Designing a minibinder against FlgC

The site on FlgC, a bacterial flagellar basal-body rod protein, posed a problem of mixed chemistry. Its helices presented greasy methionines and leucines alongside small, polar and charged residues, so a binder had to cover nonpolar surface without leaving polar groups buried and unpaired.

Target sequence: MSLDRIFNIAGSALNAQTTRMNTTASNLANAGTVSGNEGEAFRAKRAMFKTILDQQTKSHEQGYAGGVRVEKITDDPAPIRKMSDPGNPMADKEGYVYLANVNEMTEMVEMMSASRSYQNNVEVVNTTRQMLMRTIDIIKT

Starting binder, 63 residues: DKQFDEYADVLEFTLKAIIIEKGISEERGKKAQKEFNKIRNSDDSPKEKLVKILRLLVSVANQ

Co-folded model of the target and the binder:
């Protein structure tokens, strides 16, 4: 494993965690929104990640991966629910409003997971940099 | 929210990690920390604060 691969793996992971934080922010901002029809209801966004295969590693029997990247942002498949709220200006003519399919507790967990993963990936990068600096110092001695 | 302070503490550590990784100058890092503190101490609801903090983190990470 080369130092270039370590930094590329950590960099792609940091990018992934930033994307997760961004989608979580959007989901939380929309958690309480309602609409007058199901098609306009906010759907929670999910980042889908794909393993990046290194050409040097994709022929190995161990299936070594070179990092991750965001493949796409997709809608959460959970069904849109409706609620009778005829006094609501957004209600349809049957008196229903349509709720975002955002679960705030799930978004809090995602927030914490992305945040912790970011911290851990920075630690990996910093440790690798420190090991490199120590190796340079040994050579100079 | 009774758990907001725990969330905010983790997000503050994450901000500091972003500043280190991106090599953000001392002046710009202090600006980001001041903005974090402003959001945390604001009159916004806990959810509004978390959204604003997350947006701040993403913004700093993309500098």
């Amino acid at each position: 494993m080369s130092l270039d691969r370590i930094f590329n793996i950590a960099g792609s992971a940091l990018n992934a965690q930033t994307t997760r934080m961004n989608t979580t922010a959007s989901n939380l901002a929309n958690a309480g929104t309602v609409s007058g029809n199901e098609g306009e209801a906010f759907r929670a966004k999910r980042a889908m990640f794909k393993t990046i295969l290194d050409q040097q590693t994709k022929s190995h029997e161990q299936g070594y991966a070179g990092g991750v990247r965001v493949e796409k942002i997709t809608d959460d498949p959970a069904p849109i629910r409706k609620m009778s709220d005829p006094g609501n200006p957004m209600a349809d003519k049957e008196g229903y409003v349509y709720l975002a399919n955002v679960n705030e507790m799930t978004e809090m967990v995602e927030m914490m997971s992305a945040s912790r993963s970011y911290q851990n990936n920075v630690e990996v990068v910093n440790t690798t940099r420190q090991m490199l600096m120590r190796t340079i110092d040994i050579i100079k001695t | 929210d009774k758990q907001f302070d725990e969330y905010a503490d983790v997000l503050e550590f994450t901000l500091k990690a972003i500043i280190i990784e991106k090599g953000i100058s001392e002046e710009r890092g202090k600006k980001a920390q001041k903005e974090f503190n402003k959001i945390r101490n604001s009159d916004d609801s806990p959810k509004e604060k978390l959204v604003k903090i997350l947006r701040l983190l993403v913004s700093v990470a993309n500098q």

The binder met this site with helices 1 and 3. Each variant was compared with the parent, meaning the best design up to that point. All structures and binding effects here were computed estimates, which only experiments could confirm.

Provided R55A and A61D were present, the binder's hold was predicted to loosen greatly. In helix 3, R55 had only grazed target A25 and A29, and A61 had grazed target T18. The variant had no reliable bound structure. An aspartate near the interface may have been costly to desolvate, but its effect could not be separated from that of R55A.

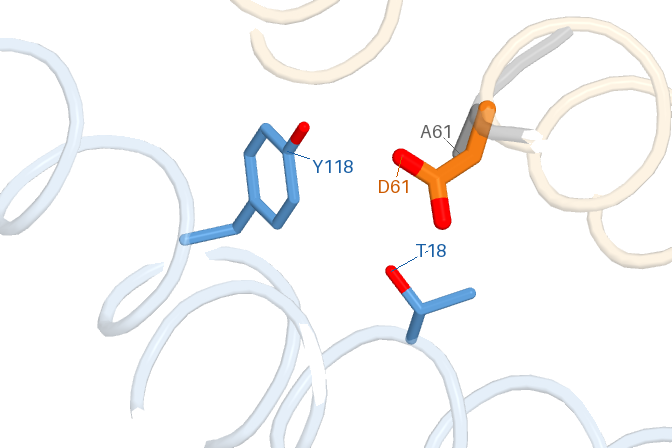
A61D near target T18 and Y118, overlaid on the parent's pose, with the old side chain gray, the new one orange and target residues blue. Throughout, dashed lines are the polar contacts of just the one model drawn; a bond that most other predictions lack is treated as absent in the text.

V10M with V58K weakened predicted binding severely. V10 in helix 1 had rested on target M112 and R116, with a backbone hydrogen bond to Q119, while V58 in helix 3 lay against target T18, M21 and N22. No convincing complex emerged, perhaps because long side chains, one charged, replaced compact valines.

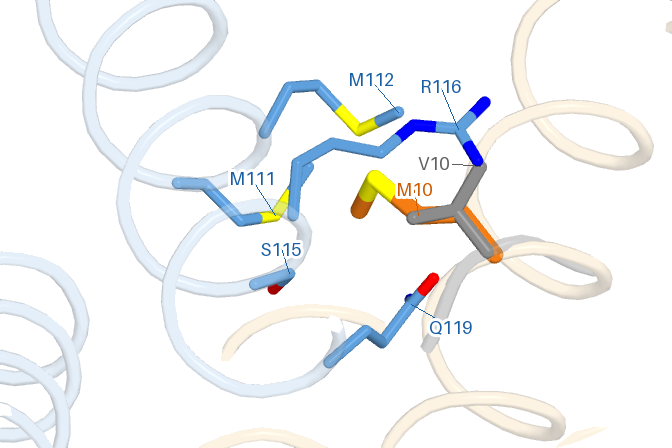
V10M overlaid on the parent's pose, with target M111, M112, S115, R116 and Q119.

When I18V and V51I were made, modelled recognition deteriorated sharply. I18 in helix 1 had touched target Y118, and V51 in helix 3 had fitted against target L28 and A29. Removing one methyl group and adding another looked conservative, yet the binder could no longer be placed reliably, suggesting a close fit at one or both positions.

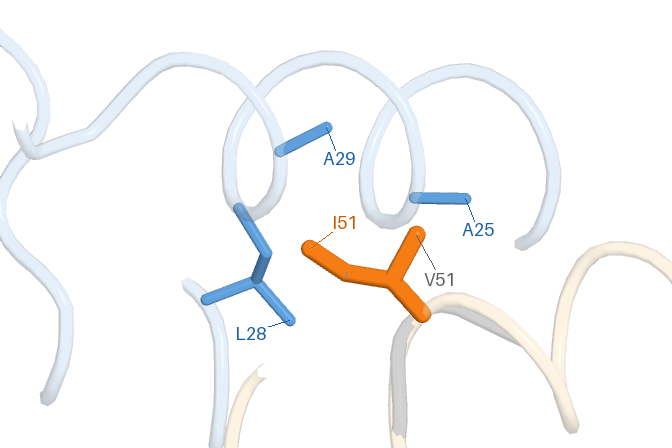
V51I overlaid on the parent's pose, beside target A25, L28 and A29.

With Y7N and L50E present, the predicted hold became far looser. Y7 in helix 1 and L50 in helix 3 had both covered target M108 and M111, with Y7 also reaching M112. The variant's placement was uncertain. An amide and a carboxylate were probably poor substitutes for a ring and a hydrocarbon against these methionines.

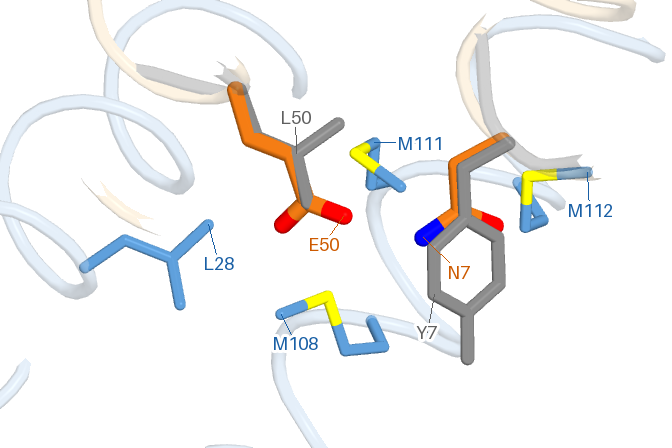
Y7N and L50E overlaid on the parent's pose, with target L28, M108, M111 and M112.

I18V with E21R greatly weakened computed binding, and no dependable pose remained. Besides shortening the residue against target Y118, this pair reversed the charge of E21 in helix 1, which had lain against target L14 and V122 and formed a salt bridge with R129. Repulsion between arginines was plausible, although I18V could also have contributed.

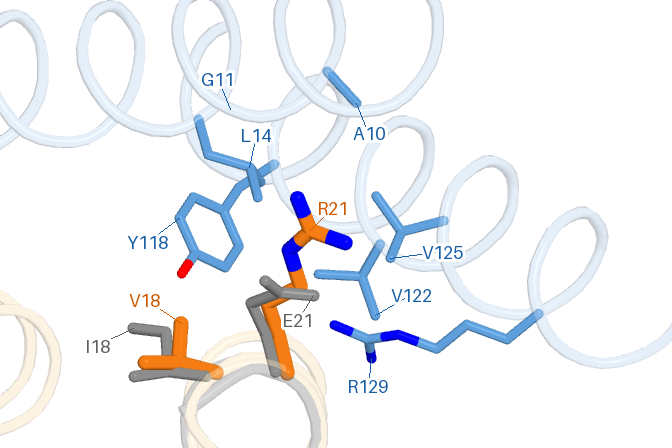
E21R and I18V overlaid on the parent's pose, with target residues including L14, Y118, V122 and R129.

Once A17V and E21L were made, predicted recognition fell steeply. A17 in helix 1 had sat against target V122, where a branched valine may not have fitted. Leucine at 21 kept a nonpolar surface but could not pair with target R129. With no trustworthy complex, neither explanation could be checked.

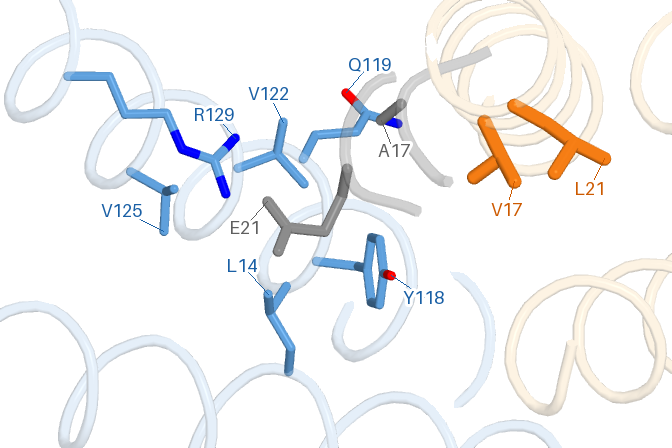
E21L and A17V overlaid on the parent's pose, with target residues including L14, V122 and R129.

Provided F13Y and R55L were present, the hold was predicted to tighten greatly. F13 in helix 1 had only brushed target Q119, whereas tyrosine settled against it. L55 likewise made firm contact with target A25, which arginine had skimmed. Leucine plausibly suited that small nonpolar surface, though neither substitution was tested alone. Both were carried into the new parent.

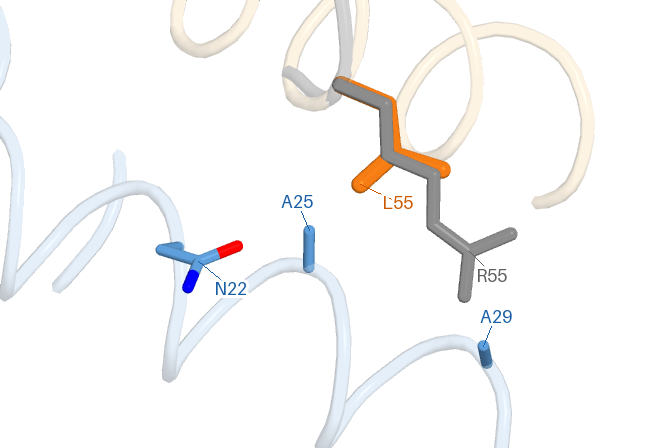
R55L beside target N22, A25 and A29.

L50M with L54V weakened predicted binding substantially. M50 kept target M108 but lost M111. L54, in the middle of helix 3, had spanned target M21, T24, A25 and M111, while valine kept only the latter two and picked up L28. Binder V58 gained target A25 and binder N62 hydrogen-bonded to target N22, but Y7 lost target M108 and M111, and binder T14 lost its packing on target Y118. The interface seemed to have shifted at helix 1's expense.

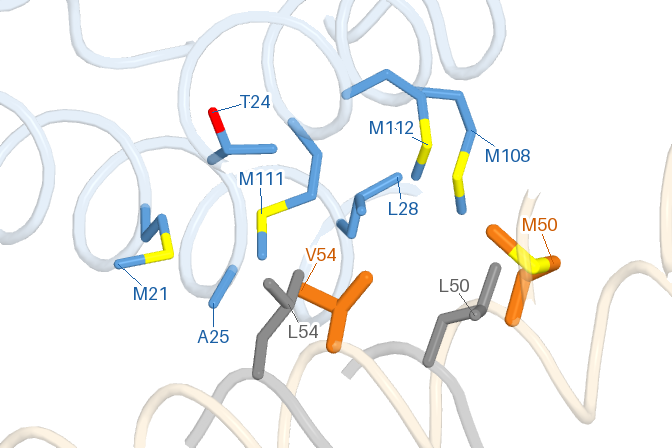
L54V and L50M among target M21, T24, A25, L28, M108, M111 and M112.

When N62L was made, modelled recognition deteriorated badly, leaving no credible pose. N62, near the end of helix 3, had made only glancing contact with target T18, so the contacts did not explain the loss.

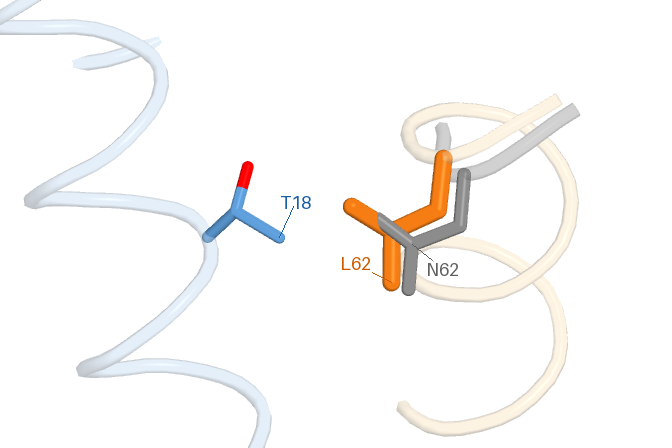
N62L beside target T18.

With K22Y and L50F present, the hold was expected to loosen drastically. Binder K22 in helix 1 had hardly reached target Y118, while L50 had nestled against target M108 and M111. The binding position became uncertain. Phenylalanine kept position 50 nonpolar but may have been the wrong shape, and the new tyrosine could also have interfered.

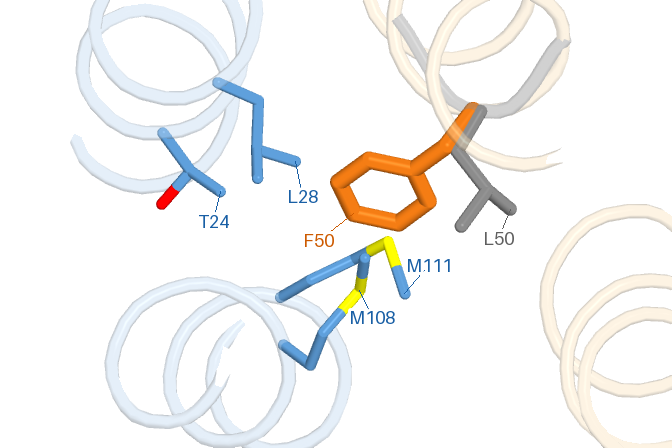
L50F overlaid on the parent's pose, with target T24, L28, M108 and M111.

Y13E with N62L improved predicted binding. E13 only skimmed target Q119, giving up tyrosine's packing, but L62 now rested on target T18, and binder T14 gained a hydrogen bond to the backbone of target S115. Since N62L alone had fared so poorly on the same parent, Y13E made the difference in this pairing, although its own contacts did not show why. Both substitutions were carried forward.

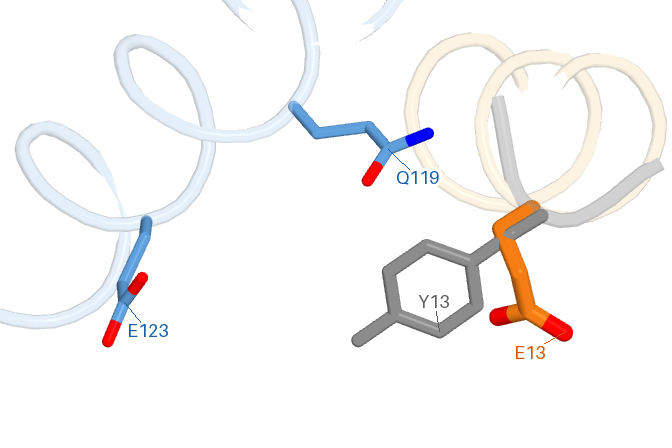
Y13E near target Q119 and E123.

Once T14V was made, predicted recognition deteriorated severely, and the complex could not be modelled with confidence. This helix 1 threonine had packed against target S115 and Y118 and hydrogen-bonded to Q119 and the S115 backbone. Valine is nearly the same shape but has a methyl in place of the hydroxyl, so lost hydrogen bonding was the likely cause.

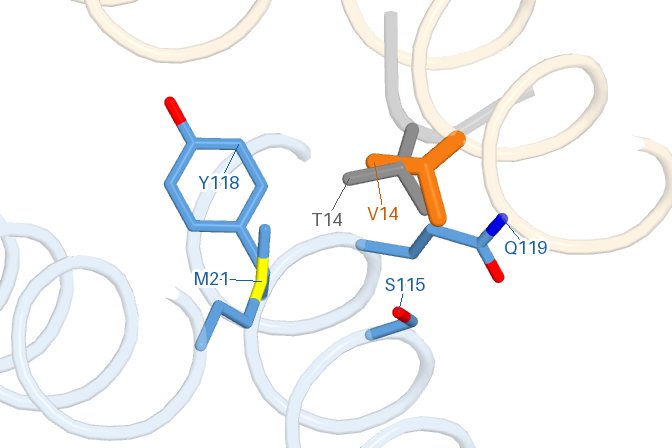
T14V among target M21, S115, Y118 and Q119.

Provided L55P and L57R were present, the computed hold loosened greatly, with no reliable placement. L55 had covered target A25, and L57, also in helix 3, only grazed target M21 in this parent. Proline lacks the backbone NH that a helix needs and may have distorted it, while arginine brought a charge toward methionine.

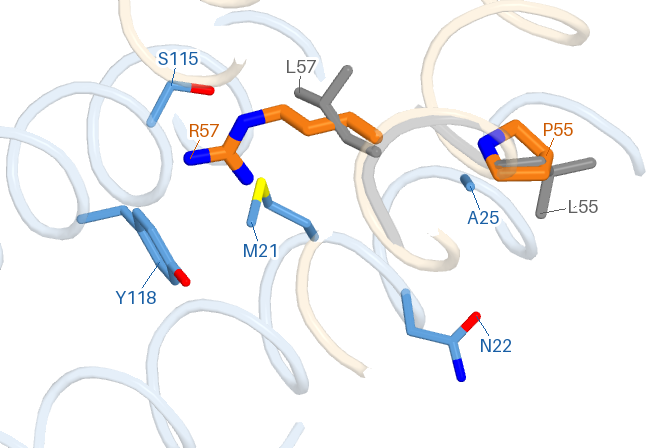
L57R and L55P overlaid on the parent's pose, with target M21, N22, A25, S115 and Y118.

V10A weakened predicted binding sharply. Alanine kept the contact with target M112 and the backbone hydrogen bond to Q119 but no longer reached R116. Binder T14 gained a hydrogen bond to target S115, which did not compensate. Valine's two methyl groups apparently supplied packing that mattered.

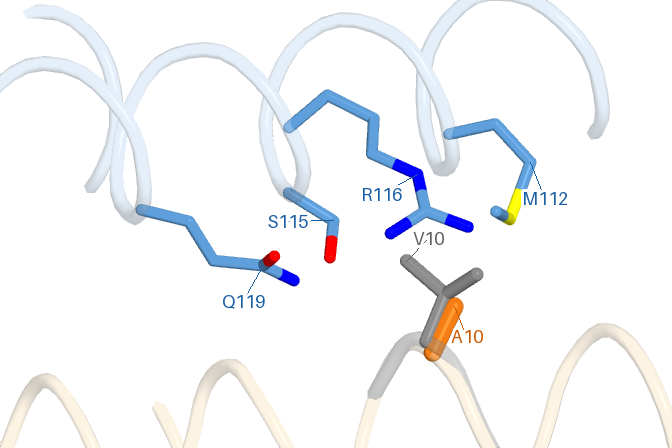
V10A beside target M112, S115, R116 and Q119.

When L62R was made, modelled recognition improved. Arginine lay against target T18 as leucine had, and binder V58 gained contact with that threonine too. Arginine's hydrocarbon stem could plausibly pack there while its charged tip stayed in water, and no new salt bridge appeared. This variant became the parent.

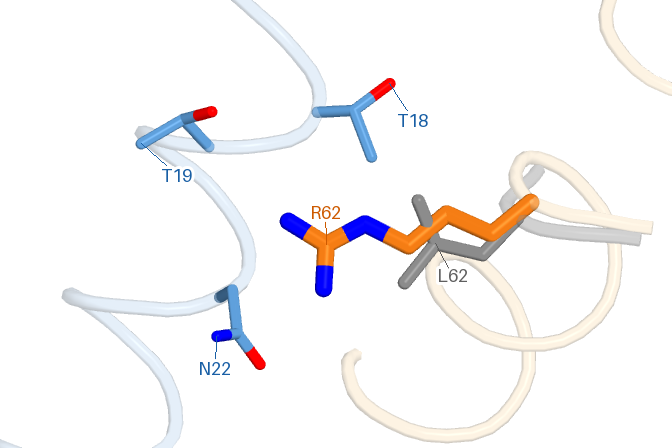
L62R near target T18, T19 and N22.

With K47I and L55G present, the hold was predicted to loosen markedly, and no convincing complex formed. K47 in helix 3 had made a salt bridge with target E104, which isoleucine could not replace. Glycine removed the side chain covering target A25 and also tends to destabilize helices. Either could have been responsible.

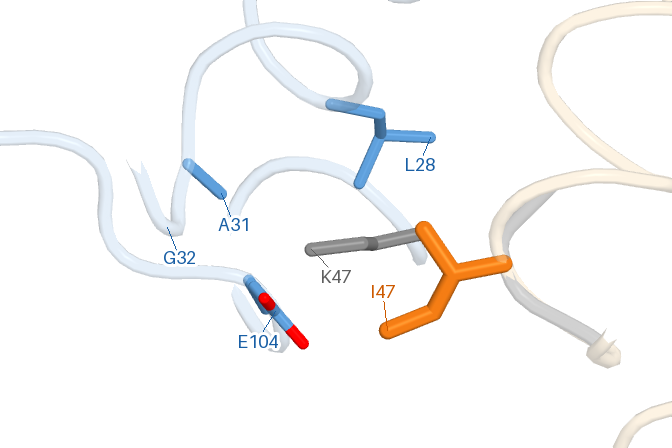
K47I overlaid on the parent's pose, with target L28, A31, G32 and E104.

V10I with L57V greatly weakened computed binding. I10 retained valine's contacts with target M112, R116 and Q119, and V57 touched target M21 as leucine did in this parent. Elsewhere, binder T14 gained target M21, but binder A17 lost target Q119 and L50 lost target M108. The altered shapes may have disturbed neighboring packing, though the contacts only partly explained so large a drop.

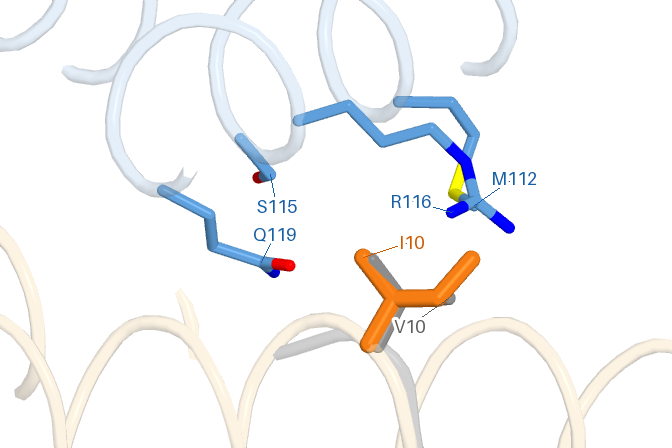
V10I beside target M112, S115, R116 and Q119.

Once L50Q was made, predicted recognition deteriorated steeply, and the binder's position became doubtful. Glutamine put a polar amide where leucine had covered target M108 and M111. This substitution isolated position 50 and, together with the paired variants carrying glutamate, methionine or phenylalanine there, suggested a need for both nonpolar character and leucine's shape.

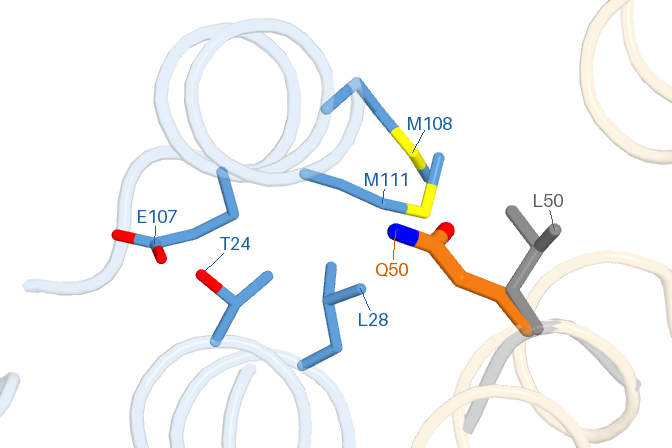
L50Q overlaid on the parent's pose, with target T24, L28, E107, M108 and M111.

Provided L57M was present, the predicted hold stayed about the same. Leucine had packed against target M21, whereas methionine only brushed M21 and S115, and binder A17 lost target Q119. The position seemed to tolerate a flexible nonpolar replacement, but the parent was kept.

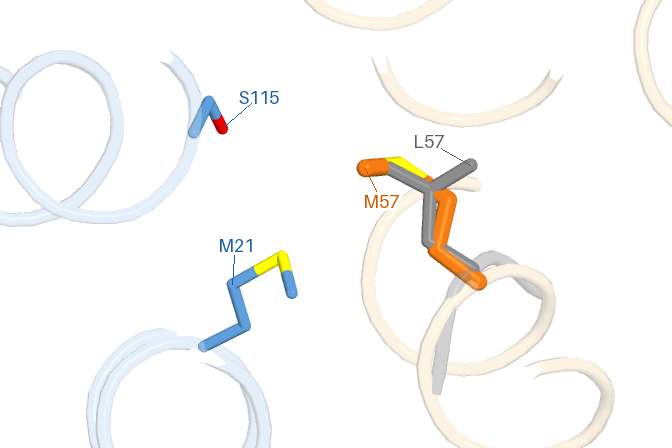
L57M near target M21 and S115.

The best design overall was therefore the L62R variant, which differed from the start by F13E, R55L and N62R. It had a confidently modelled interface and far better predicted binding than the starting binder.

Final sequence: DKQFDEYADVLEETLKAIIIEKGISEERGKKAQKEFNKIRNSDDSPKEKLVKILLLLVSVARQ

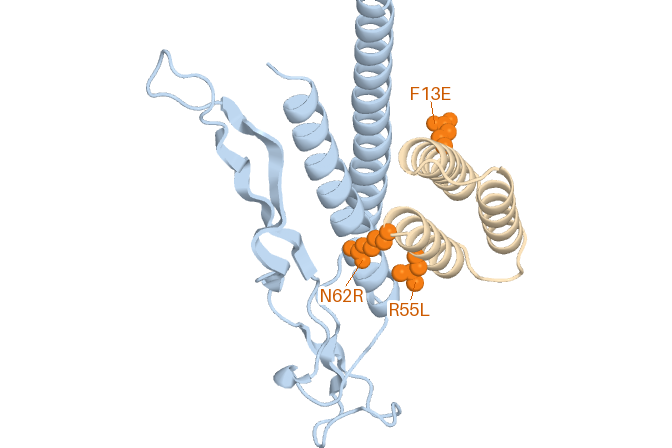
The final complex, with the target pale blue, the binder pale orange and side chains that differ from the start as orange spheres.

For this target, the predictions favored closely fitted nonpolar packing with polar groups at specific points. Binder Y7, L11 and L50 covered the patch of target M108, M111 and M112. Binder V51, L54, L55, L57 and V58 ran along the target helix from T18 to A29, while binder A17, I18 and E21 met the surface around target Y118 and V122. The clearest requirements, from single substitutions, were valine's bulk at binder position 10, a hydroxyl at 14 to pair with target Q119, and a nonpolar residue, preferably leucine, at 50.

At the edges, the predictions favored glutamate at 13 and arginine at 62, in the combinations tried. Keeping K47 opposite target E104 and keeping binder E21 also looked prudent, although both were changed only in pairs and E21's salt bridge with target R129 was absent from the final model. The changes to avoid, by these predictions, were polar groups against the methionine patch, proline or glycine in helix 3, and resizing of closely packed side chains, sometimes by as little as a methyl group.